# Side-chain variants of a minibinder against ribosomal protein uL29

The binder covered one face of a helix, and the loop following it, on large ribosomal subunit protein uL29 from Actinomycetota. This surface had an aromatic center bordered by charged and polar side chains.

Target sequence: MATGTPAAELRELTEEELVSRLRESKEELFNLRFQMATGQLDNNRRLRVVRHEIARIYTVMRERELGLATGPAGKGDAA

Starting minibinder, 76 residues: MTVKELREKYGAKPRRKILKRLEAQEKENPSPEAKRIIRNASLIADRMKEIEKENKDGDEVDINALDAFLEEIQAQ

The two are predicted to dock like this:
């Protein structure tokens, strides 16, 4: 069940967009864990989806840091 | 997320709502799950008091540390 943002879509984002998406996903992860800890959430399916999306975002960012990939314009490549 | 936002979404008001629900359920015979949730709510409240004591409302919350904290207490 592929319910998160696919890596191909993430690779189209600027670094600023990736950072924003990462922040949002981490806040959602915290929200889901809070719900689980307080009995408001009975299963971890969404939790796993969000964890996997965070991992994919990190992977894309690390690929760019290591020079294995190039982000879209807006990272200083505007020309 | 700022400390102010953390307090607004996860502070005393949301926790009181959860505890009120559990009081209705466990008045006579609390389940092991209800006991665990009450313990977790107490631990979360203590952690948030420490964060509010150590930080200003506008400071960014270390969401990674909070997530790890919640994962840890959930595993216990």
């Amino acid at each position: 069940m592929a319910t998160g943002t696919p890596a191909a879509e993430l690779r189209e984002l600027t670094e600023e967009e990736l950072v924003s998406r990462l922040r949002e996903s981490k806040e959602e992860l915290f929200n889901l864990r809070f719900q689980m800890a307080t009995g408001q959430l009975d299963n971890n399916r969404r939790l796993r989806v969000v964890r996997h999306e965070i991992a994919r975002i990190y992977t894309v960012m690390r690929e760019r840091e290591l020079g294995l990939a190039t982000g879209p314009a807006g990272k200083g490549d505007a020309a | 997320m700022t400390v102010k936002e953390l307090r607004e979404k996860y502070g005393a008001k949301p926790r009181r709502k959860i505890l009120k629900r559990l009081e209705a359920q466990e008045k006579e015979n609390p389940s092991p799950e209800a006991k665990r949730i009450i313990r977790n709510a107490s631990l979360i409240a203590d952690r948030m008091k420490e964060i509010e004591k150590e930080n200003k409302d506008g400071d960014e919350v270390d969401i990674n540390a909070l997530d790890a904290f919640l994962e840890e207490i959930q595993a216990q």

Target Phe30 and Phe34 formed the center, covered by binder residues including Leu6, Tyr10, Ile18, Ile44, Ile63, Leu66 and Leu70. Target Lys26 and Glu27 lay toward one end, Leu29 and Arg33 along one flank, and Ala37 through Gln40 at the other end. All structures and effects were computed, with each outcome decided by a prediction of the interface and none by an experiment.

## The edges of the site and the Leu29 flank

In step 1, E71G was predicted to be neutral. Binder Glu71 had rested against target Arg33, which glycine scarcely reached, and some peripheral packing elsewhere also disappeared. These contacts appeared dispensable, and the starting design remained the current lead.

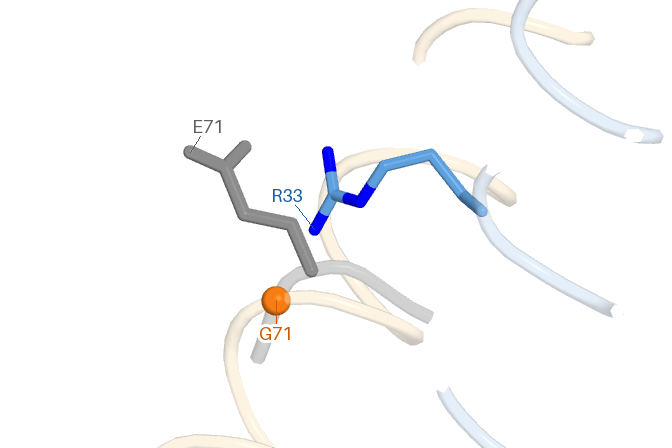
E71G beside target Arg33, with the old side chain in gray, the new residue in orange and the target's residues in blue. Only one of the repeated predictions is pictured each time, with dashes for its possible hydrogen bonds; some don't hold up in repeat predictions, and the text doesn't count them.

Step 2, L6R, left the modelled interaction about as strong as before and was not kept. Binder Leu6 had packed against target Phe30, whereas arginine formed a salt bridge with target Glu28 and approached the like charge of target Arg46. The binder adopted a different pose, so this did not show that arginine suited the original site.

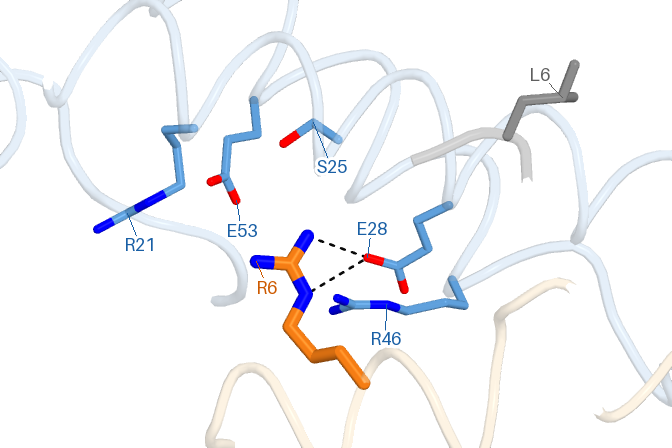
L6R, with the old binder superimposed on the new pose, near target Arg21, Ser25, Glu28, Arg46 and Glu53.

A34S, in step 3, was also predicted to be neutral and was set aside. Neither residue at this position in binder helix 3 made steady contact with the target. The hydrogen bond from binder Asn40 to the backbone of target Ala37 was lost without evident cost.

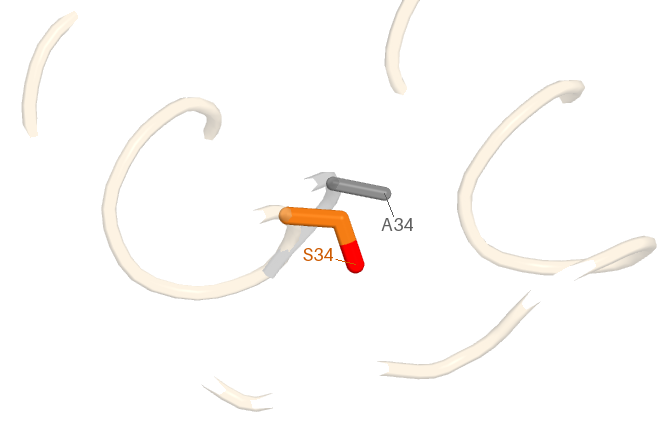
A34S, with no target residue near enough to be drawn.

With D67I in step 4, the modelled interaction became much stronger, and the variant became the current lead. In binder helix 4, Asp67 had contacted target Leu29 and formed a salt bridge with target Arg33. Isoleucine gave up that bridge and lay against target Lys26, Leu29 and Phe30. A branched hydrocarbon probably suited this largely nonpolar patch better than a carboxylate, which is costly to remove from water.

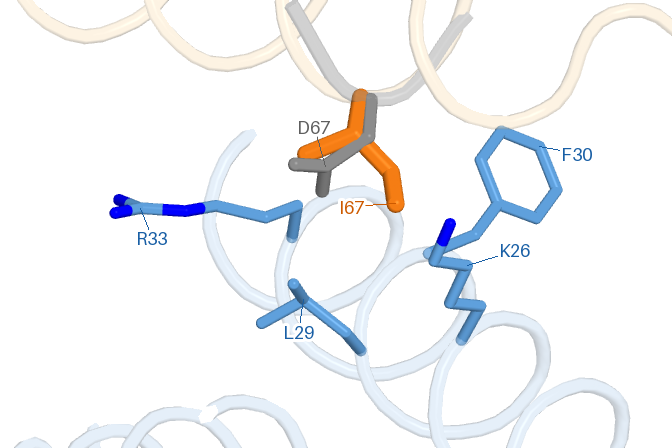
D67I with target Lys26, Leu29, Phe30 and Arg33.

## Around the aromatic center

Step 5 introduced I44F, with no appreciable change in predicted binding. Ile44, in binder helix 3, had touched target Phe34, and phenylalanine reached target Phe30 as well. The added aromatic contact brought no net benefit, so isoleucine stayed.

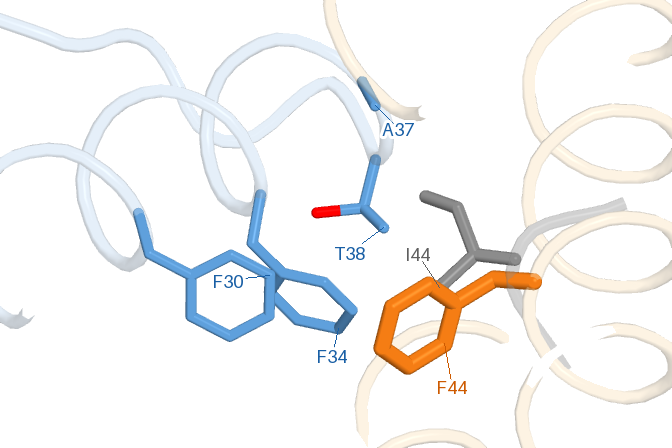
I44F with target Phe30, Phe34, Ala37 and Thr38.

In step 6, I67Y was predicted to impair binding severely. Binder Ile67 had fitted against target Lys26, Leu29 and Phe30, but the tyrosine variant could not be placed reliably on the target. Its ring may have been too large for the site, although no dependable contacts were available to confirm this. Ile67 was retained.

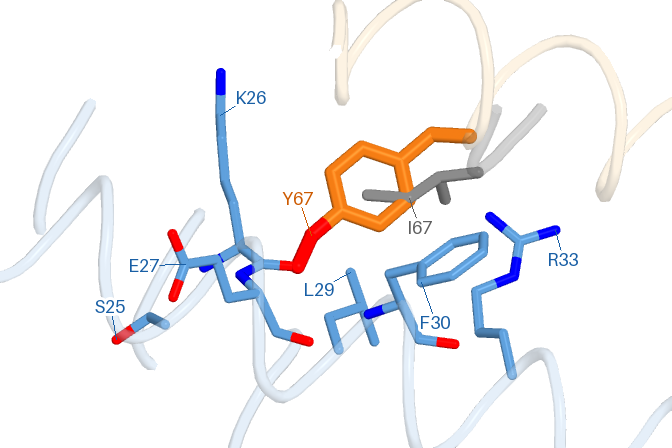
I67Y with the surrounding target residues, including Lys26, Leu29, Phe30 and Arg33.

The I44M mutation of step 7 weakened the modelled interaction and was dropped. Methionine preserved the contact with target Phe34 and added target Ala37, while binder Asn40 lost its hydrogen bond to that alanine's backbone. Since the same bond had been lost harmlessly in step 3, the cost of ordering a flexible side chain was perhaps the better explanation.

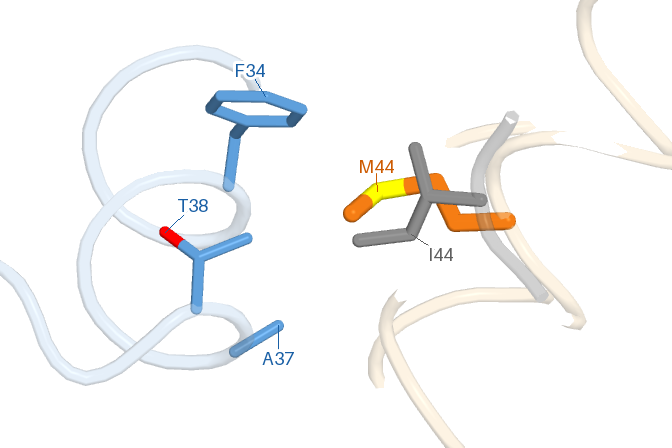
I44M with target Phe34, Ala37 and Thr38.

Step 8, L66F, was predicted to be strongly deleterious, and leucine was kept. Both side chains at this position in binder helix 4 packed against target Phe30, so the contacts alone did not explain the loss. The larger, rigid ring may have fitted poorly.

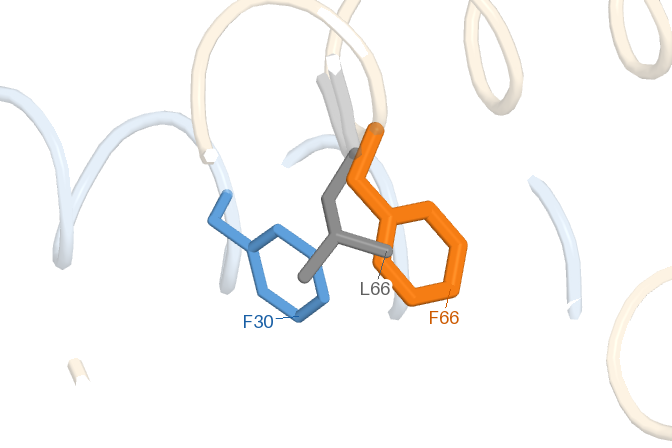
L66F beside target Phe30.

## The two ends of the covered helix

In step 9, I37H was predicted to improve binding, and it joined D67I in the current lead. Histidine, in binder helix 3, met target Thr38 and Gly39 just as isoleucine had. No new contact accounted for the gain, though a polar ring might have better suited the exposed backbone where the target helix ended.

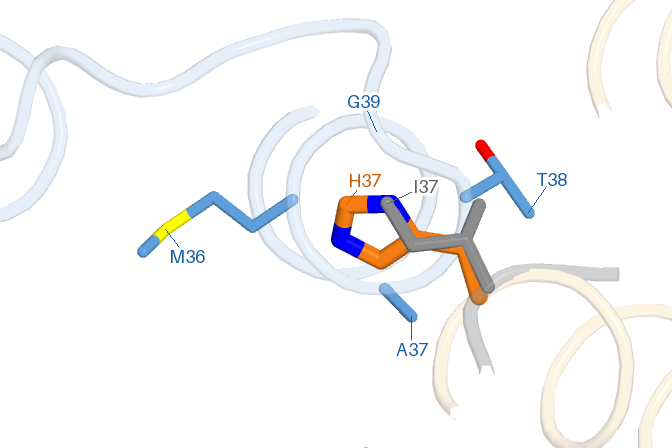
I37H with target Met36, Ala37, Thr38 and Gly39.

The modelled interaction became weaker with I18S in step 10, and the mutation was discarded. Ile18, in binder helix 2, had covered target Phe34, Thr38 and Gln40, whereas serine held no steady contact. Binder Leu22 also lost touch with target Thr38, and binder Met48 with target Phe30, suggesting that a small polar residue loosened the surrounding packing.

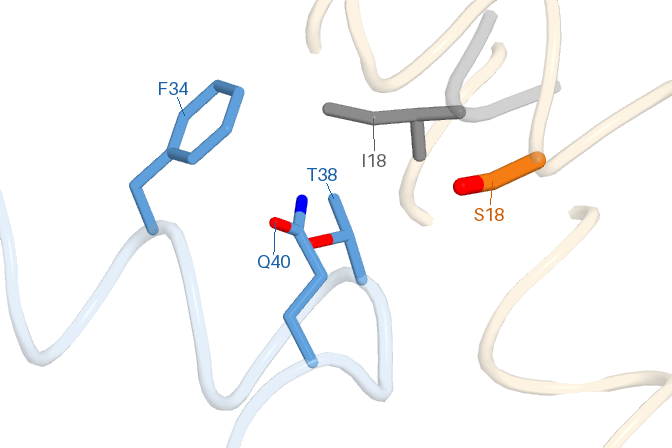
I18S with target Phe34, Thr38 and Gln40.

I63N, in step 11, was predicted to impair binding greatly and was not carried forward. From binder helix 4, Ile63 had packed against target Lys26, Glu27 and Phe30. Asparagine only grazed target Arg23, Lys26 and Glu27. Despite the nearby charges, the position seemed to need a nonpolar group against the aromatic ring and the carbon stems of its neighbors.

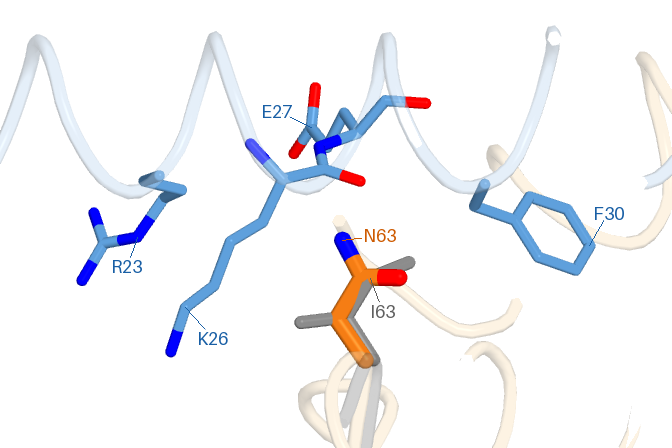
I63N with target Arg23, Lys26, Glu27 and Phe30.

Step 12 tested I18L, which was predicted to be neutral. Leucine reproduced the contacts of isoleucine with target Phe34, Thr38 and Gln40, implying that branching mattered little when nonpolar bulk was preserved. The current lead kept Ile18.

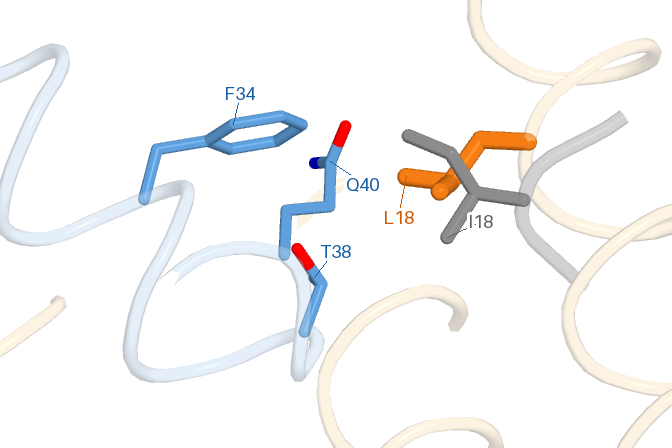
I18L with target Phe34, Thr38 and Gln40.

Predicted binding was essentially unchanged by Q74E in step 13. Gln74, near the binder's C-terminus, had rested on target Ala37. Glutamate additionally touched target Met36 and formed a hydrogen bond with the backbone of target Ala37. Competition from water may have offset these gains, and the mutation was not adopted.

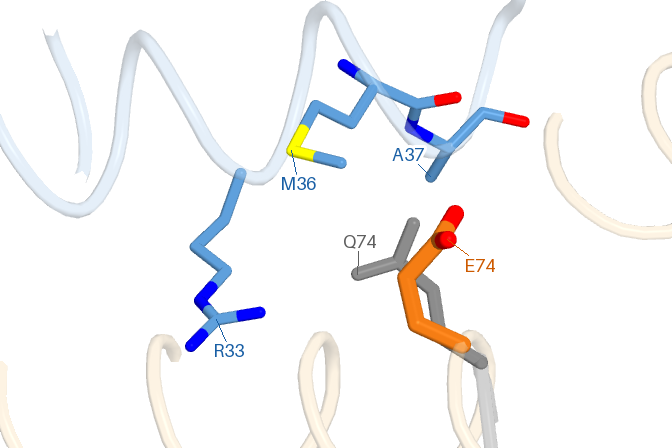
Q74E with target Arg33, Met36 and Ala37.

## The borders of Phe34 and Phe30

In step 14, R15T was predicted to be beneficial and was added to the current lead. Arg15, in binder helix 2, had made no steady target contact. Threonine lightly brushed target Phe34, while binder Ile18 lost its contact with target Gln40. These small shifts left the gain largely unexplained, although a compact residue may have been easier to accommodate beside the ring.

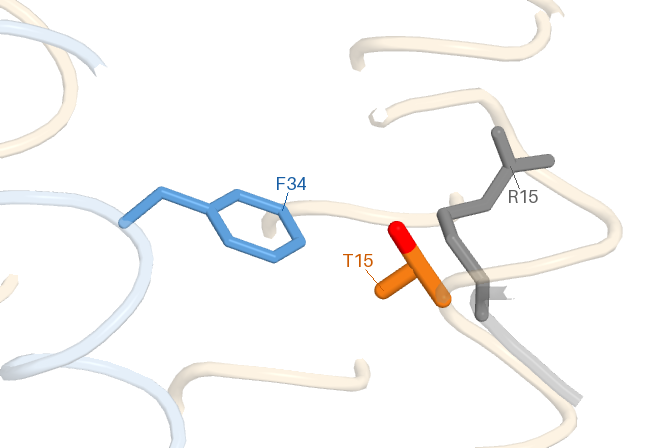
R15T beside target Phe34.

Step 15, T15Q, made the modelled interaction weaker, so threonine stayed. Glutamine packed more fully against target Phe34, and binder Gln74 gained a hydrogen bond to the backbone of target Ala37, but binder Ile63 lost contact with target Glu27. Together with the arginine result, this suggested that a long polar side chain was less suitable here than a short one.

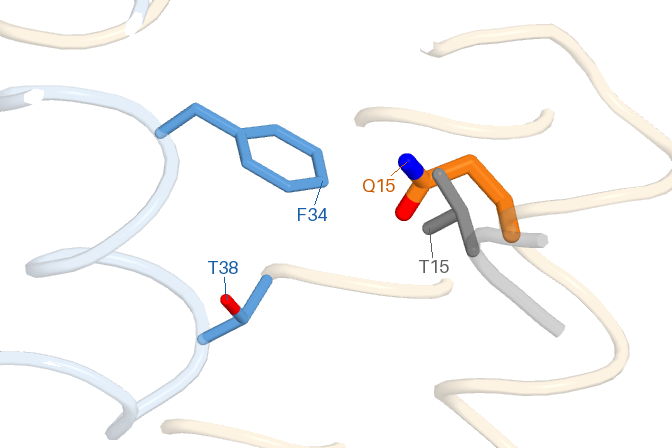
T15Q with target Phe34 and Thr38.

The I63Y mutation in step 16 was predicted to be deleterious and was set aside. Tyrosine lay against target Arg23, Lys26 and Glu27 and formed a hydrogen bond with the glutamate, which lost its bond to the backbone of binder Met1. Like asparagine, tyrosine lacked isoleucine's contact with target Phe30, a plausible common cause of both losses.

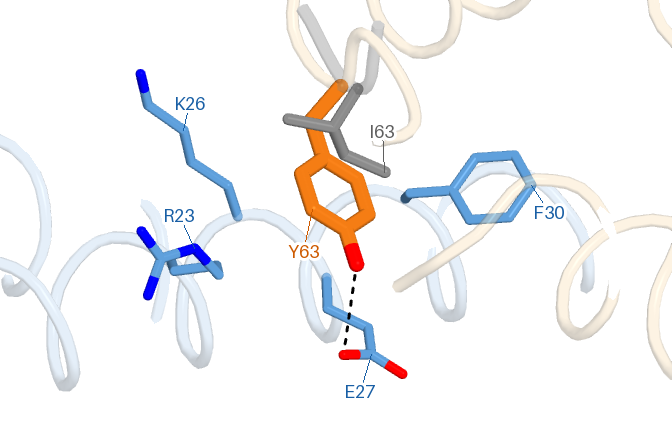
I63Y with target Arg23, Lys26, Glu27 and Phe30.

In step 17, I18W was predicted to be neutral and was not retained. Binder Ile18 by then contacted only target Phe34. Tryptophan exchanged this for packing against target Gln40 and a hydrogen bond to the backbone of target Thr38, apparently an even trade.

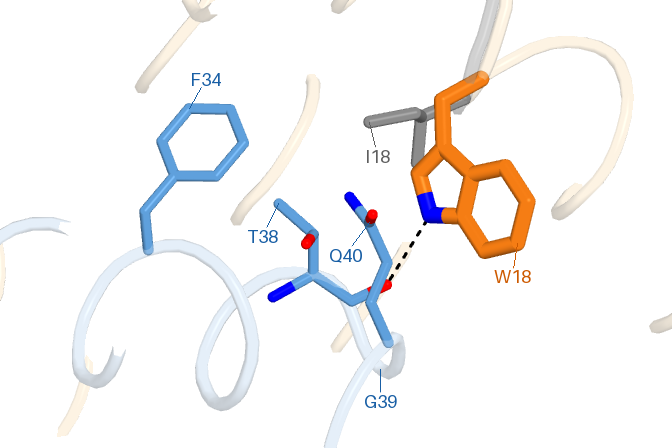
I18W with target Phe34, Thr38, Gly39 and Gln40.

## The interface as a whole

The best design of the series carried R15T, I37H and D67I. Its modelled interaction was much stronger than that of the starting design, and its interface was predicted with confidence.

Final sequence: MTVKELREKYGAKPTRKILKRLEAQEKENPSPEAKRHIRNASLIADRMKEIEKENKDGDEVDINALIAFLEEIQAQ

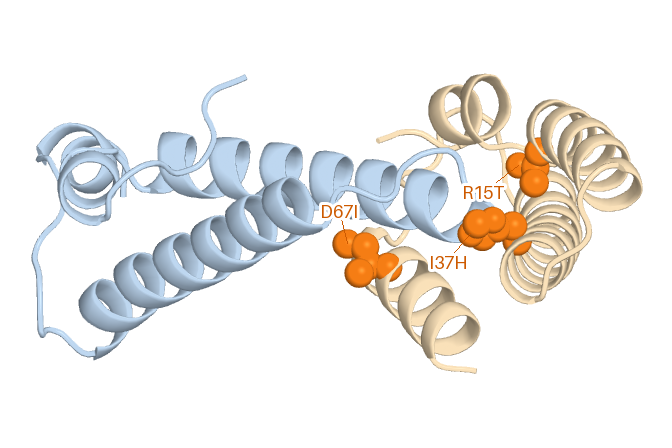
The whole final complex, with the target in pale blue, the binder in pale orange and the side chains that differ from the start as orange spheres.

The predictions favored a closely fitted nonpolar cover over target Leu29, Phe30 and Phe34. The most sensitive binder positions were 63, 66 and 67, all beside target Phe30, where medium-sized aliphatic side chains fared best: isoleucine, leucine and isoleucine, respectively. Binder Tyr10 and Leu70 also spanned the aromatic center but were never varied.

Around that core, the predictions favored isoleucine or phenylalanine at binder position 44, a sizeable hydrophobic residue at 18, compact threonine at 15 and histidine at 37. They argued against aspartate at 67, asparagine at 63, serine at 18, methionine at 44, long polar residues at 15, and the aromatic replacements tried at 63, 66 and 67. Extra hydrogen bonds at the rim brought no reliable predicted benefit and did not make up for lost packing against target Phe30.